# Reviewing a minibinder for a bacterial rhodanese-like domain

Target, a bacterial rhodanese-like domain-containing protein: MNFVKNLTLSQVNSMIETLIQEMNLDQVYQAFQTPPENTVFLDIRRPEEWAEGVIPGAETIRLNNLNQVLEKLDKSKTYIVICRSGFRSEIACQEMAEAGFKNLFNFADGMLAWYEKGYPTAQVNT

Starting binder, 67 residues: METEEEKKKRTKYIFSILYKLMIIYRYLFIQILFLKKSGKDDSPEFKKLVKIKDFLYKIMVSLEDLL

Backbone model:
């Protein structure tokens, strides 16, 4: 069996960090105010969570559907991936990295922090 | 009725569990990725690890929903 054995926590985290960068609330808000070129805000929460408000301009694709549409997404773009608390969005980033996406940022503080700060939100359905 | 202090304590506890589960999830992801890059993604070992990772995901989502 061809396992990677005896990895320390630091080694595992370093390997993840080669695939996925983290952004905190201040960094995501700065990117929202001054969007970098070729950057997509991607909200992977469930539709009932989008009803509470999304970051304005965010693309919405629930995590359970993400693998079905990965081939349709532009892998050359930068993705800031968003969920409620940063856990589901890291999982989404792992799936995207496995599929060959190279420019992945996880919003580690999530929409919980965005809402707590009172930052702008938009409705998905009009 | 849950007070604000009780809610903060519960939230902190749930986050601590989720962080520990995410560590396990990262280990599983790295092992699965390694097997896939080694051409072993049709092996029984690969399939078992993927199923374990999927169960862990469901546990984590259920815990997150308590926040």
């Amino acid at each position: 069996m061809n396992f990677v054995k005896n990895l320390t926590l630091s080694q595992v985290n370093s390997m993840i960090e080669t695939l996925i960068q983290e952004m905190n609330l201040d960094q995501v808000y700065q990117a929202f105010q001054t969007p970098p070129e070729n950057t997509v805000f991607l909200d992977i929460r469930r539709p009932e969570e989008w009803a509470e408000g999304v970051i304005p301009g965010a693309e919405t694709i629930r995590l359970n559907n993400l693998n079905q549409v990965l081939e349709k997404l532009d892998k050359s773009k930068t993705y800031i991936v968003i969920c409620r608390s940063g856990f589901r969005s890291e999982i989404a980033c792992q799936e995207m990295a496995e599929a060959g996406f190279k420019n992945l940022f996880n919003f580690a503080d999530g929409m919980l922090a965005w809402y707590e700060k009172g930052y702008p939100t938009a409705q998905v359905n009009t | 009725m849950e007070t604000e202090e009780e809610k903060k304590k519960r939230t902190k506890y749930i986050f601590s569990i989720l962080y520990k589960l995410m560590i396990i999830y990262r280990y599983l992801f790295i092992q699965i990725l390694f097997l896939k890059k080694s051409g072993k993604d049709d092996s029984p070992e690969f399939k078992k690890l993927v199923k374990i990772k999927d169960f862990l995901y469901k546990i984590m989502v259920s815990l997150e929903d308590l926040l």

The site runs from the target's N-terminal segment and first helix, including V4, L9, M15 and I16, across F87 and I91 to the arginines R46, R84 and R88. The binder's first helix lies along the hydrophobic stretch, and the end of its second helix meets the arginines. All structures and binding outcomes here are computed, and none comes from an assay. Each variant is made from, and compared with, the best design so far, called the parent.

## 1. L18M and F34M

The binder bearing L18M and F34M is predicted to stick about as well as the parent. M18 keeps the leucine's contact with target F87, while M34 leaves target V4 for K5 and M15. Flexible, nonpolar methionine seems an adequate substitute in this pairing.

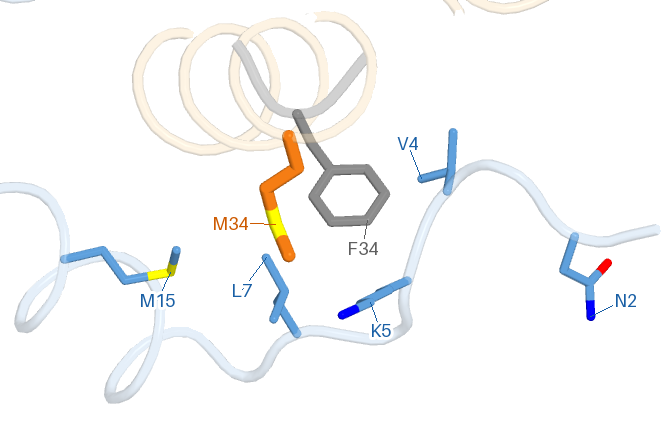
F34M beside target V4, K5 and M15, with the old side chain gray, the new one orange and target residues blue. Here and below, any dashes link polar atoms that lie close in one sampled model; the description keeps to bonds found in a majority of the models.

## 2. E64D and D65E

Adding E64D and D65E should make binding little different. The acids near the end of the second helix exchange lengths but keep their partners: D64 hydrogen-bonds to target S85 and pairs with R88, and E65 pairs with target R46. Charge may matter more here than exact reach.

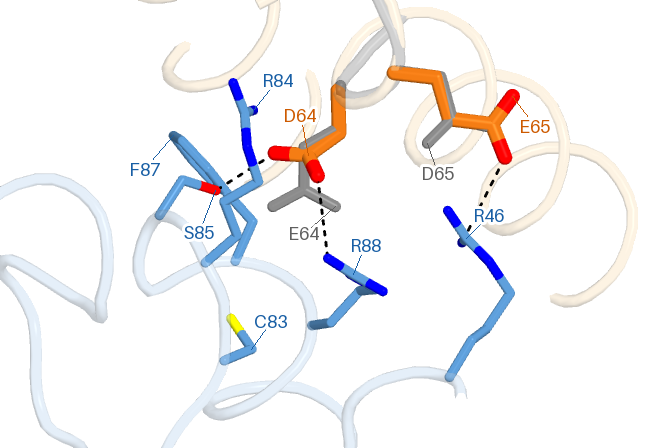
E64D and D65E with target R46, S85 and R88.

## 3. R26G and F29M

In silico, the R26G and F29M variant's affinity falls far below the parent's. No reliable pose emerges. In the parent, R26 hydrogen-bonds to target N13, lies against I16 and forms a salt bridge with E90, while F29 covers target I16, L19 and Q94. Glycine cannot replace arginine's interactions and tends to destabilize helices, though either change could contribute.

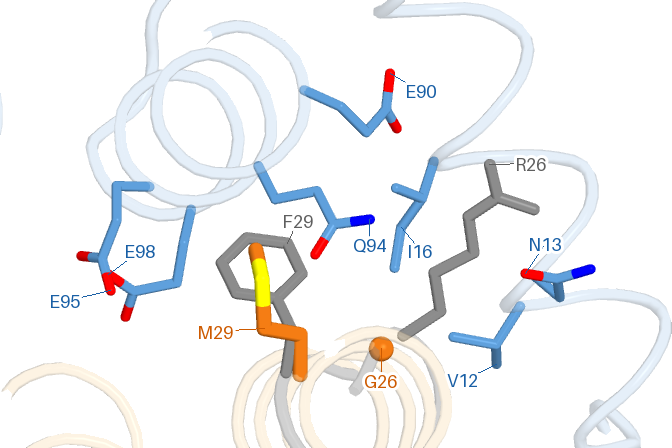
R26G and F29M near target N13, I16, E90 and Q94.

## 4. Y19S and E64M

Our model estimates that Y19S and E64M diminish binding. The small S19 only grazes target F87, where the tyrosine rested. M64 lies against target F87 and R88 but gives up the hydrogen bond to S85 and the salt bridge. Nonpolar contact may be poor compensation for those bonds, although the serine is also a suspect.

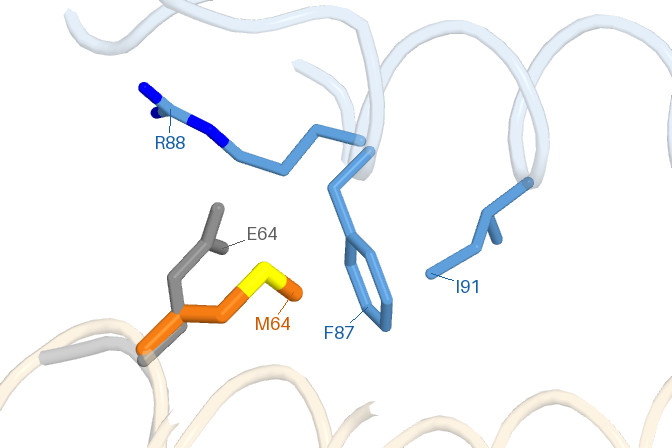
E64M near target F87 and R88, with the old binder laid onto the new pose.

## 5. I30M and V61E

Once I30M and V61E are made, the predicted interaction is strengthened. M30 keeps contact with target M15 but lets go of I16. E61 replaces a valine that touched target R88 and forms a salt bridge with R46. Another acid plausibly suits this arginine-rich patch, but neither change is tested alone. Both carry forward into the new parent.

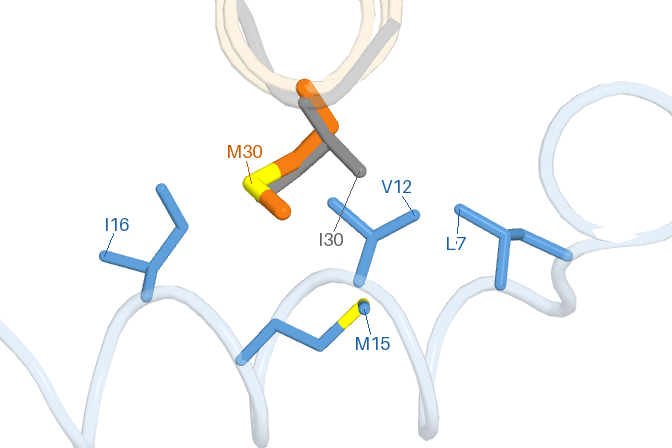
I30M with target M15 and I16.

## 6. R26L and E64F

In the R26L and E64F variant, the binder's predicted hold is far weaker. The complex has no dependable pose. Leucine cannot reproduce R26's bonds to target N13 and E90, nor phenylalanine those of E64 to target S85 and R88. Removing charged anchors from both helices at once probably explains the size of the loss.

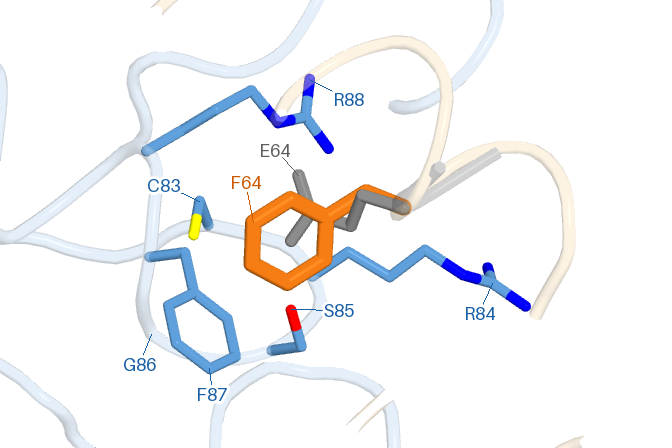
E64F near target S85, F87 and R88, with the variant laid onto the parent's pose.

## 7. R26Y and Y27W

The binder bearing R26Y and Y27W is expected to stick less well than the parent. The pose shifts. Y26 hydrogen-bonds to target E90 without a salt bridge, and turns from N13 and I16 toward I91 and Q94. W27 touches target L9 but lacks the tyrosine hydroxyl, and the hydrogen bonds to the backbone of target L7, T8 and L9 disappear. These polar interactions may help keep the first helix in register.

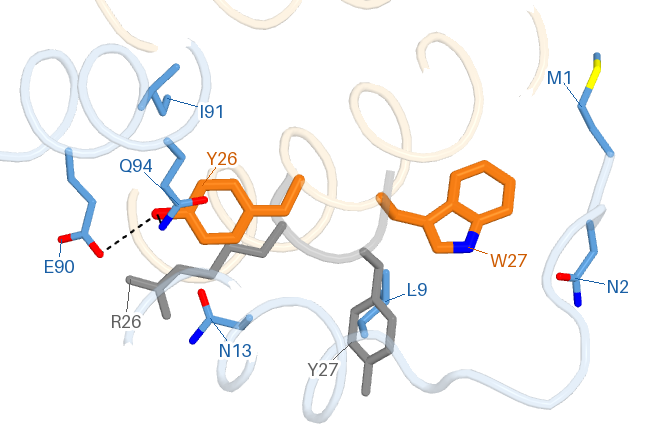
R26Y and Y27W with target L9, N13, E90, I91 and Q94.

## 8. L18F and F29L

Adding L18F and F29L should make binding much weaker. F18 still meets target F87, but L29 abandons target I16, L19 and Q94 for E95. A leucine beside a carboxylate looks a poor replacement for a ring over a largely hydrophobic patch. Extra bulk at position 18 may also hurt.

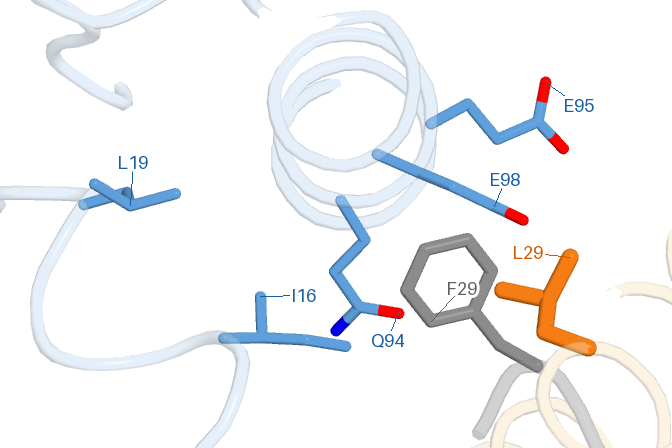
F29L among target I16, L19, Q94 and E95.

## 9. L18Y and L67F

In silico, affinity drops sharply with L18Y and L67F. Y18 remains against target F87. At the binder's C-terminus, F67 leans on target R84 but loses the leucine's backbone hydrogen bond to it and its contact with target L112. Both variants with a ring at position 18 fare badly, which suggests limited room there, though each has a second change.

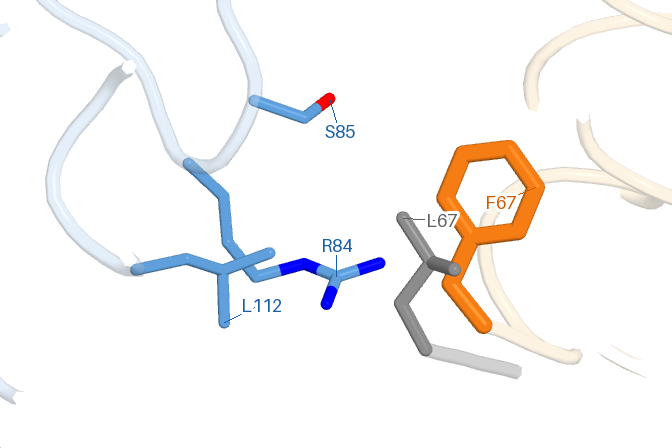
L67F with target R84, S85 and L112.

## 10. Y25E and K36E

Our model estimates that Y25E and K36E reduce binding. E25 still touches target I91, but loses Q94 and sits close to the like charge of E95. E36 gives up lysine's salt bridge with target E98 and finds no stable partner. The pose shifts, consistent with this acidic face repelling added acids.

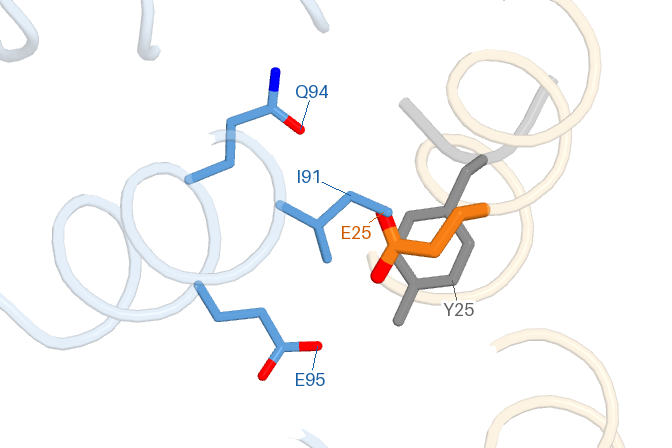
Y25E beside target I91, Q94 and E95.

## 11. F34M and E64L

Once F34M and E64L are made, the modelled interaction is undermined. M34 keeps target V4 but loses F3. L64 touches target F87 and forfeits the glutamate's bonds to S85 and R88. F34M was tolerated in variant 1, so suspicion leans toward the lost acid, although that parent's F34 had no contact with target F3 to lose.

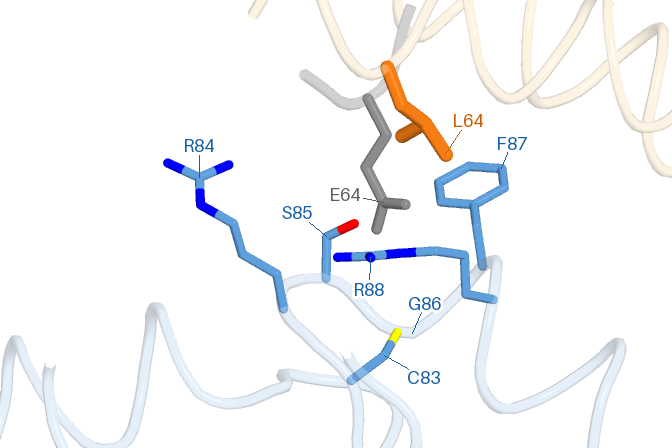
E64L near target S85, F87 and R88.

## 12. M60F and D65V

In the M60F and D65V variant, the binder's predicted hold is stronger. F60 extends the methionine's contact with target F87 to include I91. V65 only brushes the target, surrendering the salt bridge with R46 but also removing a charge close to target E49. Fuller hydrophobic packing, relief of repulsion or both could explain the gain. This becomes the parent.

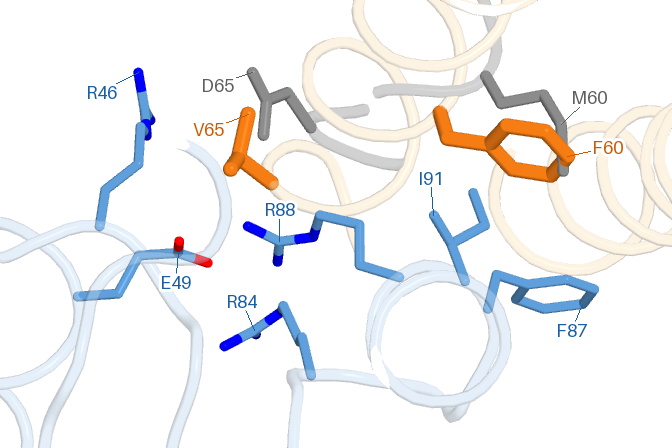
M60F and D65V with target R46, E49, F87 and I91.

## 13. F15Y and Y57A

The binder bearing F15Y and Y57A is predicted to stick about as well as the parent. Y15 keeps target S85 and F87 but loses L112. A57 retains target I91 and drops L63 and R88, while binder E64 gains contacts along the target's R84 to G86 loop. The ring at position 57 appears dispensable in this combination. The parent stays.

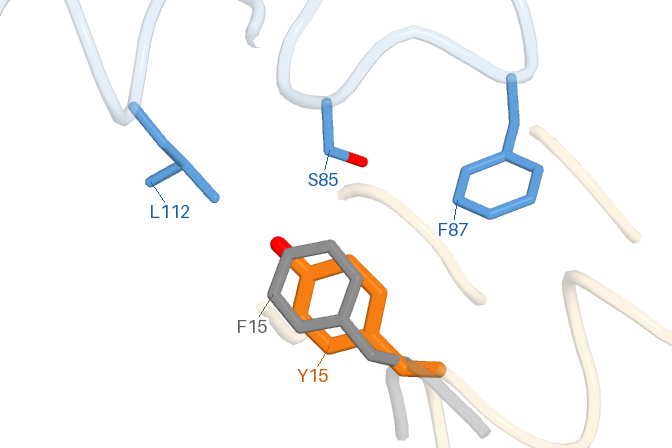
F15Y with target S85, F87 and L112.

## 14. F34M and Y57F

Adding F34M and Y57F should make binding weaker. M34 moves from target F3 to V4, and F57 keeps target L63 and I91 but loses R88. Binder Y27 also loses its hydrogen bonds to the backbone of target L7 and L9. Since alanine was tolerated at position 57, disturbance around the target's N-terminal segment seems the likelier cause.

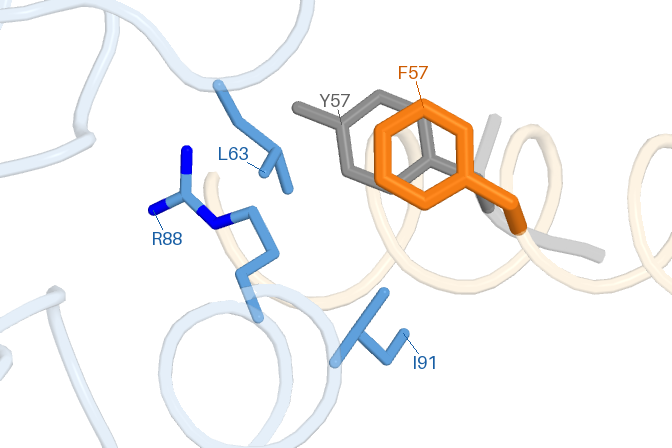
Y57F with target L63, R88 and I91.

## 15. F34M and L56V

In silico, affinity declines steeply with F34M and L56V. M34 trades target F3 for L7, and binder Y27 again loses its bond to that leucine's backbone. Neither leucine nor valine at position 56 makes lasting contact with the target, so the contacts do not explain so large a drop. Valine's lower helix propensity may affect the binder's own structure.

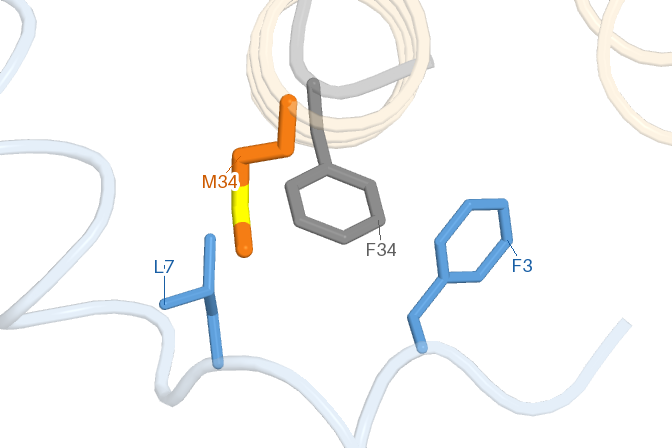
F34M with target F3 and L7.

## 16. Y25P and E61K

Our model estimates that Y25P and E61K greatly diminish binding. P25 keeps target I91 but loses Q94, and a proline in mid-helix is likely to distort the backbone. In this parent, E61 rests against target R46 and R88. K61 leaves those like charges for target L63 and I91 and a salt bridge with E95. Either change could account for the loss.

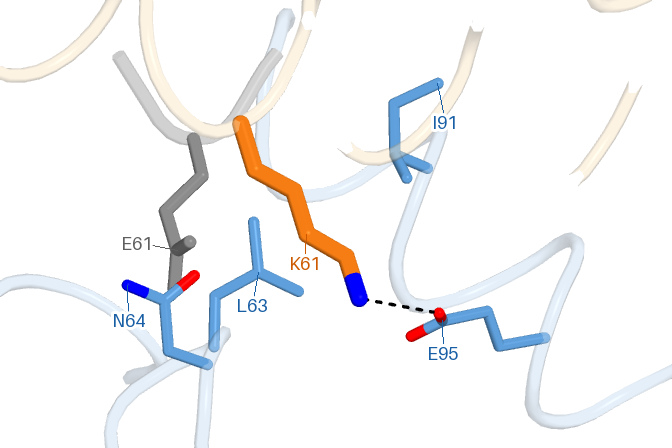
E61K near target L63, I91 and E95, with the old binder laid onto the new pose.

## The resulting design

Variant 12 is the best overall, carrying I30M, M60F, V61E and D65V. It is predicted to bind better than the starting design, with a confidently modelled interface.

Its sequence: METEEEKKKRTKYIFSILYKLMIIYRYLFMQILFLKKSGKDDSPEFKKLVKIKDFLYKIFESLEVLL

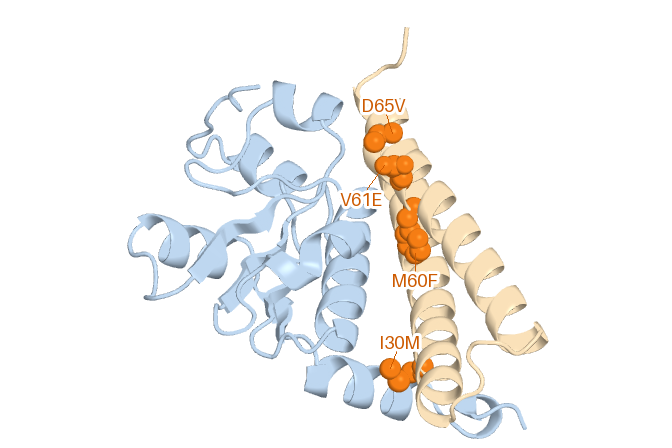
The whole complex, with the target pale blue, the binder pale orange and side chains that differ from the start as orange spheres.

## What this target wants

Because every variant combines changes, preferences at single positions are inferences. The predictions favor a hydrophobic center, with binder F15, L18, M22 and F60 around target F87, Y25 against target I91, and F29 over target I16 and L19. Position 18 accepts leucine or methionine. M30 meets target M15, and phenylalanine is the safer choice at position 34 once it reaches target F3.

They also favor specific polar anchors: R26 for target N13 and E90, Y27 for the backbone around target L7 to L9, and an acid at position 64 for target S85 and R88. Glutamate suits position 61 near the target's arginines, and K36 complements target E98. Position 65, close to target E49, can do without a charge, and position 57 can be small.

The predictions argue against replacing R26, Y27 or F29, putting nonpolar side chains at position 64, and adding rings at position 18 or 67. Acids facing target E95 and E98 are best avoided, as are lysine at position 61, glycine or proline within the first helix, and possibly valine at position 56.